The target was high choriolytic enzyme 1, a zinc protease that helps embryos of the medaka fish, Oryzias latipes, to hatch. The site lay along its catalytic cleft and the neighboring loops.

Target sequence: NAMKCWSSSCFWKKASNGLVVIPYVISSEYSGGEVATIEGAMRAFNGKTCIRFVRRTNEYDFISVVSKTGCYSELGRKGGQQELSINRGGCMYSGIIQHELNHALGFQHEQTRSDRDSYVRINWENIIPASAYNFNKHDTNNLNTPYDYSSIMHYGRDAFSIAYGRDSITPIPNPNVPIGQRNGMSRWDITRINVLYNCR

Starting binder, 87 residues in three helices: MKELIEFLEKELEEVKEEFEDLLKKYYGDDYESRHFALVENMQEKHDNGKDPLKDIDFPDEEFREKYYEYSLMIYLIIRLIEKLENQ

Predicted starting complex, target first:
Amino acid sequence: NAMKCWSSSCFWKKASNGLVVIPYVISSEYSGGEVATIEGAMRAFNGKTCIRFVRRTNEYDFISVVSKTGCYSELGRKGGQQELSINRGGCMYSGIIQHELNHALGFQHEQTRSDRDSYVRINWENIIPASAYNFNKHDTNNLNTPYDYSSIMHYGRDAFSIAYGRDSITPIPNPNVPIGQRNGMSRWDITRINVLYNCR
Amino acid sequence: MKELIEFLEKELEEVKEEFEDLLKKYYGDDYESRHFALVENMQEKHDNGKDPLKDIDFPDEEFREKYYEYSLMIYLIIRLIEKLENQ
Repeated sequence: NAMKCWSSSCFWKKASNGLVVIPYVISSEYSGGEVATIEGAMRAFNGKTCIRFVRRTNEYDFISVVSKTGCYSELGRKGGQQELSINRGGCMYSGIIQHELNHALGFQHEQTRSDRDSYVRINWENIIPASAYNFNKHDTNNLNTPYDYSSIMHYGRDAFSIAYGRDSITPIPNPNVPIGQRNGMSRWDITRINVLYNCR
Repeated sequence: MKELIEFLEKELEEVKEEFEDLLKKYYGDDYESRHFALVENMQEKHDNGKDPLKDIDFPDEEFREKYYEYSLMIYLIIRLIEKLENQ
């Protein structure tokens, strides 16, 4: 679900042709196969949304894809260069890259929705204490879309868990509903992009 | 019991505000986006069986210490509220 933004400056801007063009640079540290994986994940937005990731030439605002420790992204459009980390050893999967690209579009995790307590139970006793803040609800723009357990933005059941087999998040009322998939954007993930960016 | 829970909820909000002030001090108006990136980094480390707090690029040692302190305070208050609500 989308971050709340006081102005349009938090989101990427539409071009005159109706597309949202997002420039990127991929670090030279990646192999050709790794570049193809990253760009393949970017192409998952084509045809389904109006988002178009393009190689940067001289644009001021752009995503810099680098291999640092972990998979992460800035939230929304920061202005200027903004980092998106795809670690070569752990993040080189299309679904994980799509997840990080959704953060760059301004989408927060699904389980931080203000209404999340109707859909999941947070098992605080099973969460690493120093990470408890990560499970707080955010004041999000949910775009009039339902809670989506299959969202690529949803944490897995053991995120930040203190031990193997101790779930931090349990779906309700059916605890066996799968959560945490990273195979690709769900239908609702795509709908939210199209609503937020007015893609039609 | 209800009075104590209400007290703890007020304390929780105050600690959250202080934590946000720490983030604003170091990251300015961009603090939400910067904090979000930090959290994503911690999550990836945890998902790979690593210590989520080791080798994190904190702005400085004071920030790291206060970040940890606020995180633990928030956790403890949440756990106290849970325990009181389950009685």

The binder's second helix ran past target Y72, E100, H103 and F160, while its third lay against the target stretch from W124 to Y133. All structures and binding effects described here were predicted by computation, and none was measured. Each candidate was made from, and compared with, the best design so far, called the reference. Residues belong to the binder unless marked as the target's.

With H46L in place, predicted binding fell. In the second helix, H46 had touched target A159 and hydrogen-bonded to the backbone of target F160 and S161. Leucine's side chain cannot form such bonds, a plausible cause, although the candidate could not be placed reliably.

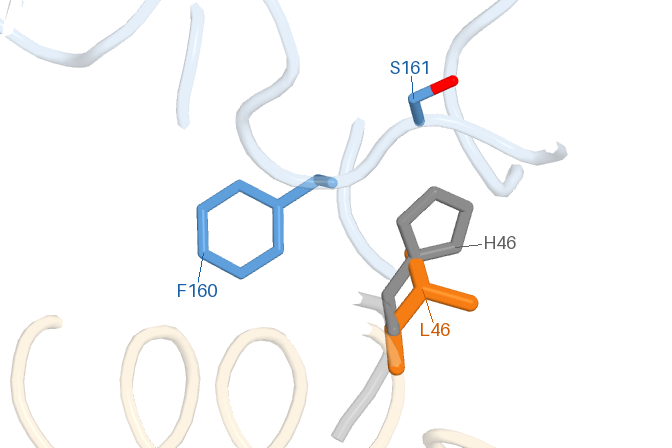
H46L near target F160 and S161, with the old binder overlaid on the new pose, the old side chain gray, the new one orange and target residues blue. The close-ups each come from a single predicted structure, whose polar contacts are dashed; the text follows the consensus of the predictions, so the two can differ.

Together, F36K, A37R and N41S were computed to be unfavorable for binding. F36 had rested against target L75, H103, Q108 and H109, and the other two against target Y72. The new pose was uncertain, but burying two charges in place of nonpolar groups may have been costly.

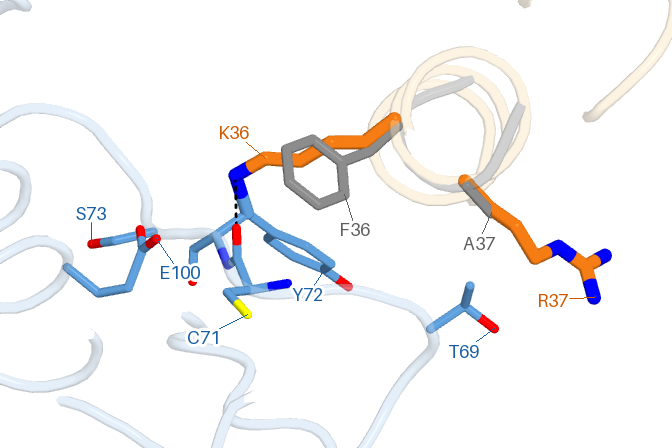
F36K and A37R near target Y72 and E100, with the old binder overlaid.

R34Y and E82K in the binder were expected to leave affinity about intact. They removed a salt bridge to target E74 and a possible repulsion from target E125, respectively. The effects might have cancelled, but no dependable pose was available to check this.

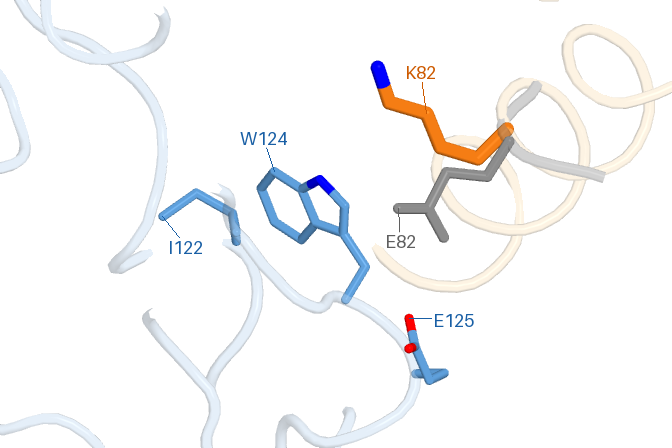
E82K near target I122, W124 and E125.

Predicted affinity after I78M was essentially unchanged. This third-helix isoleucine had leaned on target W124. Methionine is also hydrophobic and might serve similarly, though its placement was unresolved.

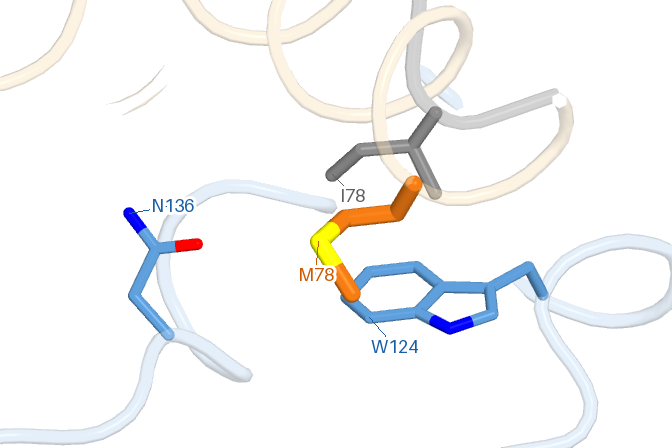
I78M near target W124 and N136.

The S71N substitution greatly enhanced modelled affinity. In the third helix, serine had hydrogen-bonded to the backbone of target A130. Asparagine still touched that residue but bonded instead to the backbone of target A132 and Y133. Its longer side chain, ending in an amide with both donor and acceptor, probably matched this stretch better. This candidate became the reference.

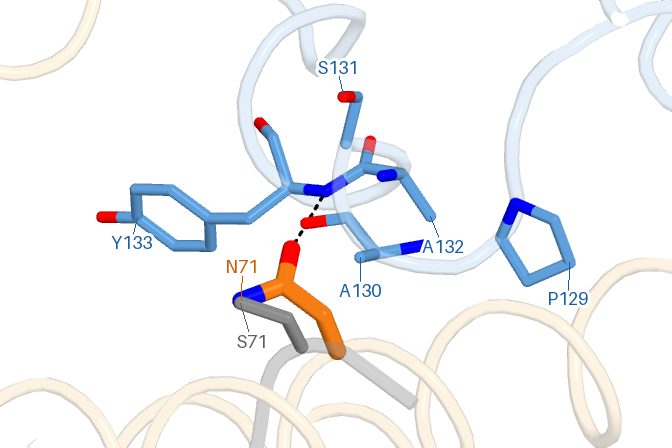
S71N beside target A130, A132 and Y133.

With N41Q and Q43F in place, predicted binding rose slightly. Position 41, by now against target T69, stayed there. F43 kept the contacts with target Y155 and F160 and added target A159, suggesting that a ring suited this aromatic patch. Nearby, E44 gained a hydrogen bond to the backbone of target G70, while E40 lost one to target H103. Both edits were carried forward, their contributions unseparated.

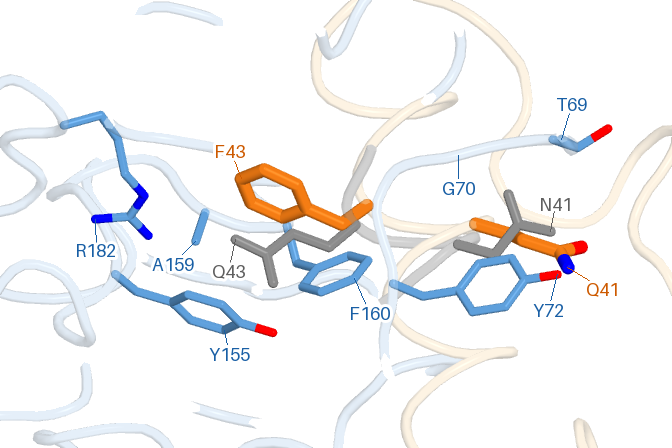
Q43F and N41Q with target T69, Y155, A159 and F160.

The combination of F36L, E40D and N48F was favorable for predicted binding. L36 kept target H103 and exchanged target H109 for L75. D40 still lay against target Y72 and near the like-charged target E100. F48 reached target S161 through Y164, where asparagine had made no lasting contact. The added surface may have helped, but no edit was tested alone. All three entered the reference.

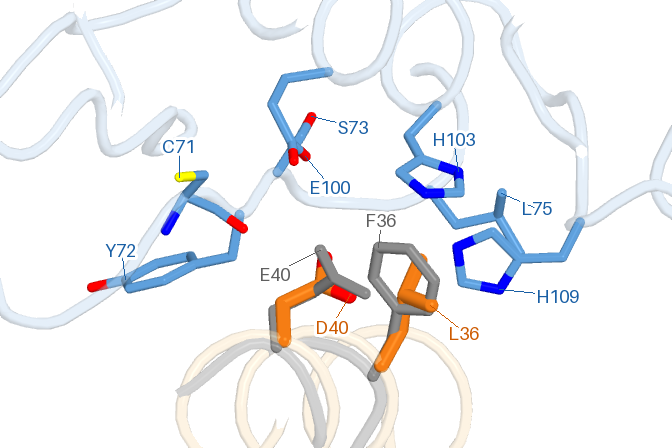
E40D and F36L with target Y72, L75, E100 and H103.

Q41H, E44N and Y75R were expected to lower affinity sharply. Q41 and E44 had hydrogen-bonded to the backbone of target T69 and G70, respectively, and Y75 had covered target P129 and A132. No trustworthy pose emerged, so disruption of both patches was only an inference.

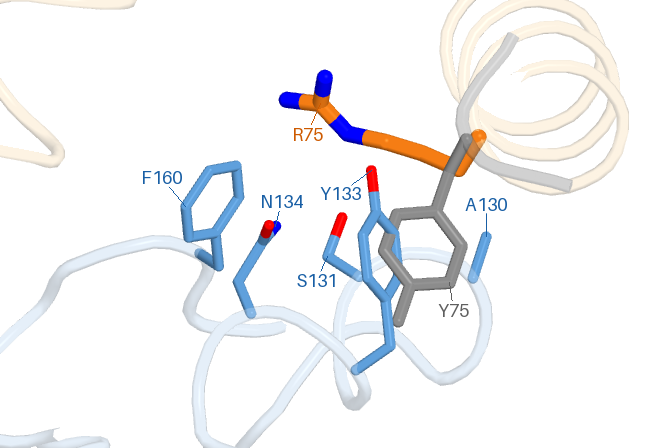
Y75R near target A130, S131 and Y133, with the old binder overlaid.

Computed affinity after D40M, Y75M and E82F was much reduced. Removing acids near target E100 and E125 might have eased repulsion, but the ring against target P129 went too. Without a reliable pose, the cost could not be assigned.

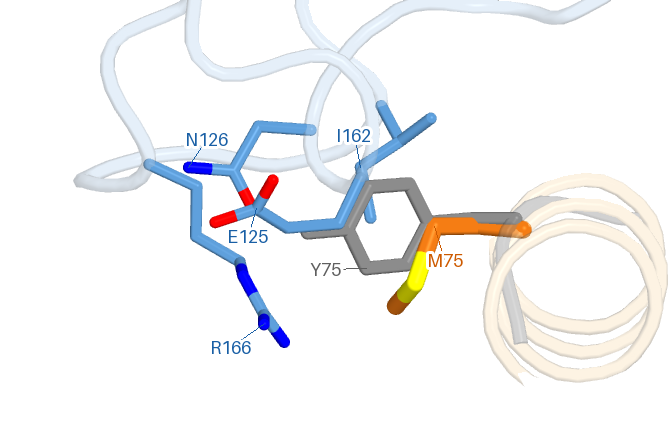
Y75M near target E125, N126 and I162, with the old binder overlaid.

The D40S, E44L and Y75F substitutions strongly reduced predicted affinity and left the pose in doubt. Keeping a ring at position 75 was therefore not sufficient in this combination. Losing the tyrosine hydroxyl, the D40 contact with target Y72 or the E44 bond to target G70 could each have mattered.

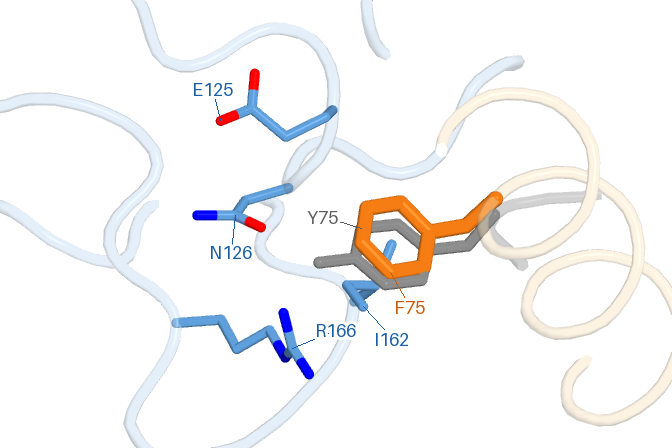
Y75F near target E125, N126 and I162, with the old binder overlaid.

With E44N and Y75N in place, modelled binding fell steeply, again without a dependable structure. Asparagine may have been too short to reach target G70 from position 44, or too small and polar to cover target P129 from position 75. Every candidate that replaced Y75 had fared badly, but each also carried other edits.

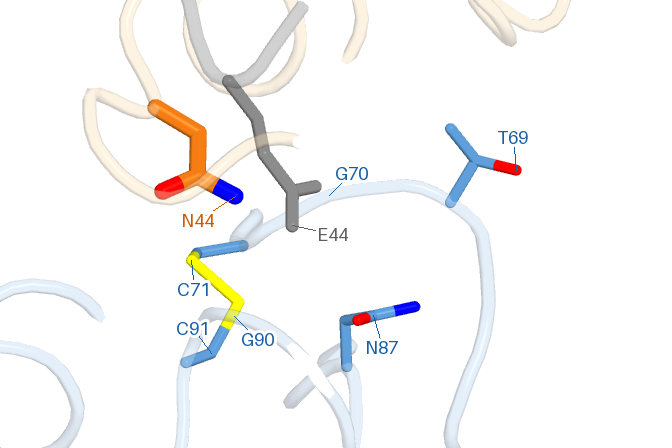
E44N near target T69, G70 and C71.

E9K with Y68I was computed to be favorable for binding. Position 9, in the first helix, had no stable target contact before or after, and I68 only grazed target A130, where tyrosine had rested. Elsewhere, H46 gained a bond to the backbone of target F160, L72 met target P129, and F48 shifted toward target G90. The edited residues' own contacts did not explain the gain. This candidate became the reference.

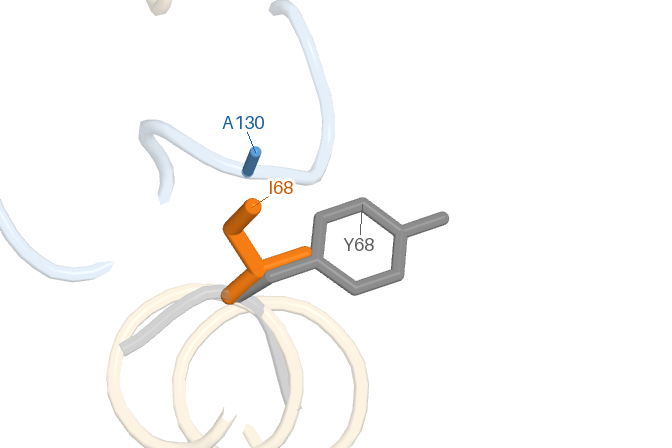
Y68I beside target A130.

S33Y, A37L and I78M were expected to lower affinity greatly. At the start of the second helix, S33 had hydrogen-bonded to target E74 and the backbone of target L75. Tyrosine lost both bonds and lay against target M3 and L75. L37 spread from target Y72 to S73 and E74, while M78 stayed on target W124. Since I78M alone had been neutral earlier, the bulkier residues at 33 and 37 seemed the likelier cause.

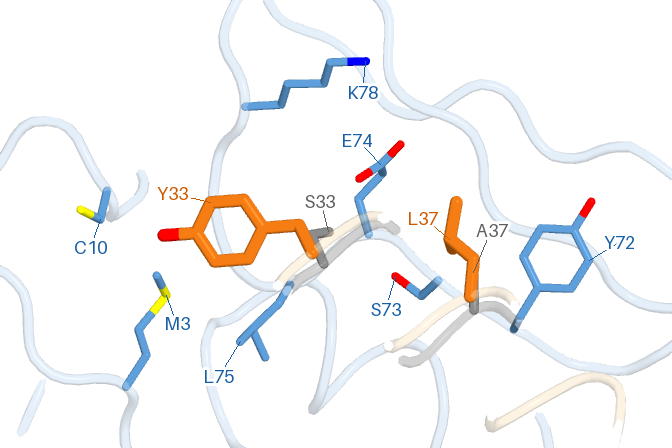
S33Y and A37L with target M3, Y72, E74 and L75.

Predicted affinity after R34K and A37I was about the same. Lysine formed a salt bridge with target E74, which arginine had scarcely reached in the reference, and isoleucine kept the contact with target Y72. H46 lost its bond to target F160, possibly offsetting any benefit.

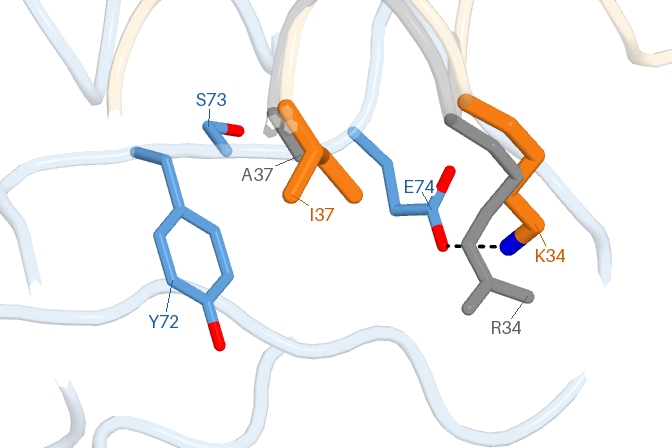
A37I and R34K with target Y72, S73 and E74.

The F58Y and E65K substitutions were neutral with respect to modelled affinity. Neither position, one in a loop and one in the third helix, consistently touched the target before or after, which fitted the outcome.

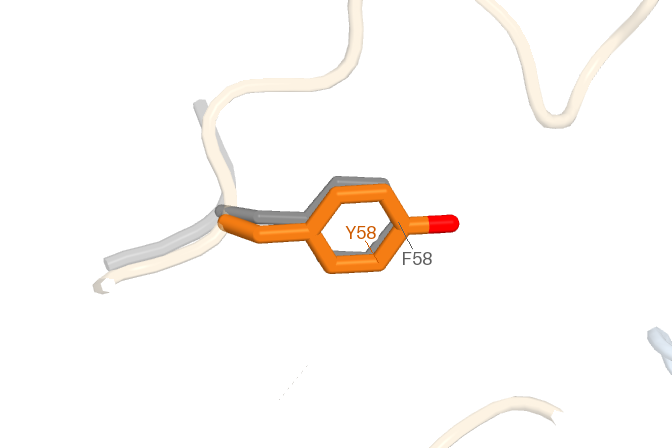
F58Y, with no target residue near enough to draw.

With R34K alone in place, predicted binding stayed level. The salt bridge to target E74 formed again. Such pairs often yield little when water competes for both charges, which may have applied here.

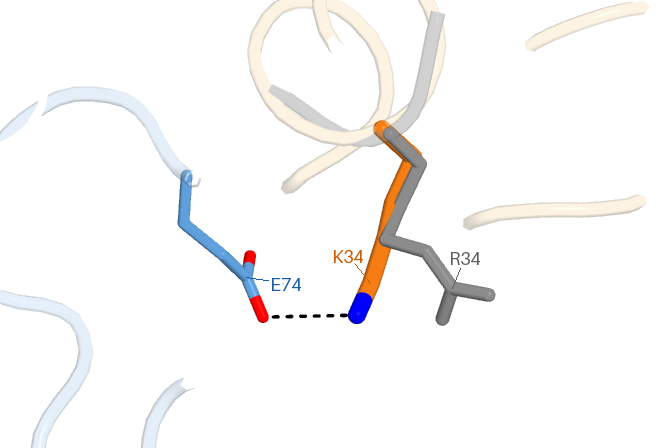
R34K beside target E74.

A37I with L53F was computed to be neutral for binding. I37 added target S73 to its contact with target Y72, and the loop residue F53 settled onto target A130, which leucine had only brushed. Meanwhile D40 lost target Y72 and F48 traded target G90 for D158, so packing seemed redistributed rather than improved.

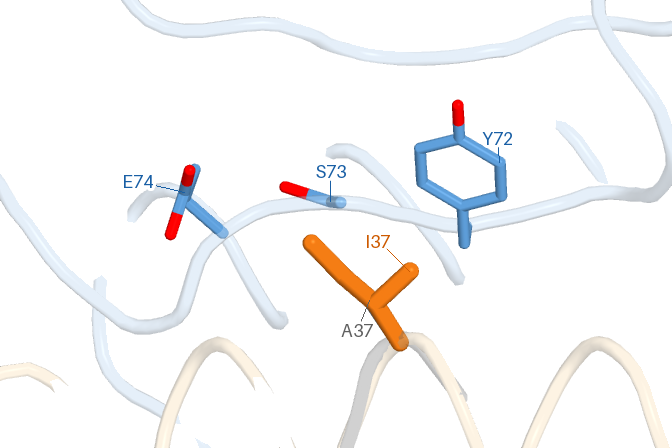
A37I beside target Y72, S73 and E74.

E20W and H46V were expected to lower affinity severely. In the first helix, W20 preserved glutamate's packing and hydrogen bond with target Y133. V46 still touched target I128 and F160 but lost the bonds to the backbone of target F160 and S161. Together with H46L, this pointed to the histidine's hydrogen bonds, although D30 also lost its salt bridge to target K78.

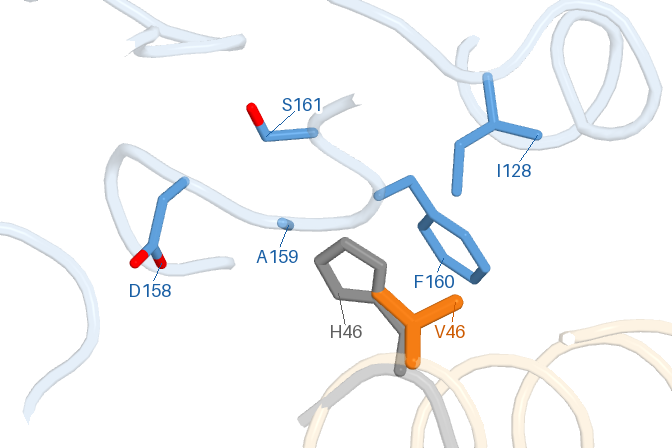
H46V near target I128, F160 and S161.

Predicted affinity after D29E was effectively unchanged. This loop position kept its charge and made no persistent target contact with either side chain.

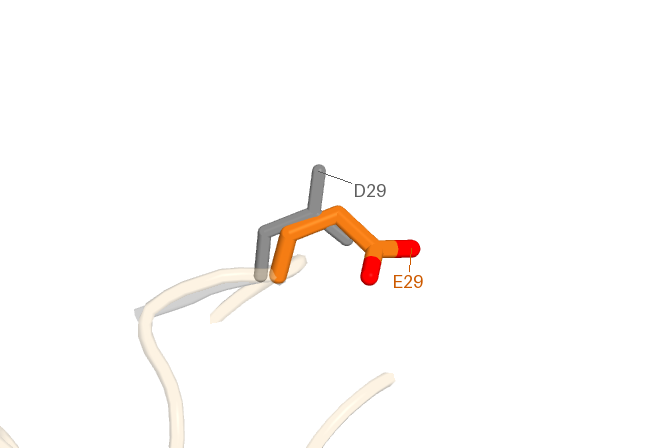
D29E, with no target residue near enough to draw.

The best design overall was the reference established by E9K and Y68I, which also carried F36L, E40D, N41Q, Q43F, N48F and S71N. Its predicted binding was far better than that of the starting binder, and its interface was modelled with confidence.

Final sequence: MKELIEFLKKELEEVKEEFEDLLKKYYGDDYESRHLALVDQMFEKHDFGKDPLKDIDFPDEEFREKYIEYNLMIYLIIRLIEKLENQ

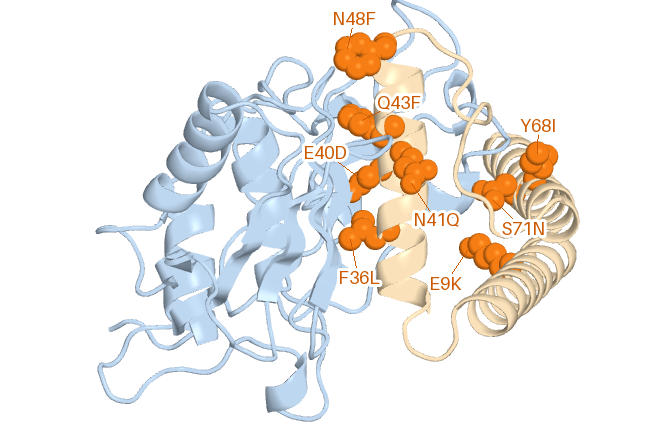
The final complex, with the target pale blue, the binder pale orange and side chains that differ from the start as orange spheres.

The predictions favored a binder whose side chains hydrogen-bonded to the target's backbone. The clearest cases were asparagine at 71, reaching target A132 and Y133, and histidine at 46, reaching target F160 and S161. A small hydroxyl-bearing residue at 33 and glutamate at 44 appeared to do similar work at target L75 and G70, on evidence from combined edits only.

Around these bonds, the favored design placed nonpolar or aromatic side chains: L36 against target L75 and H103, F43 against target Y155 and F160, Y75 against target P129 and A132, and I78 against target W124. F48 added surface, though its partners varied between models.

The predictions argued against aliphatic residues at 46 and, less specifically, against combinations that put bulk at 33, placed positive charges at 36 and 37, or replaced E44 or Y75. Isoleucine at 37 was tolerated, but neither extra packing there nor a salt bridge from position 34 brought a predicted gain.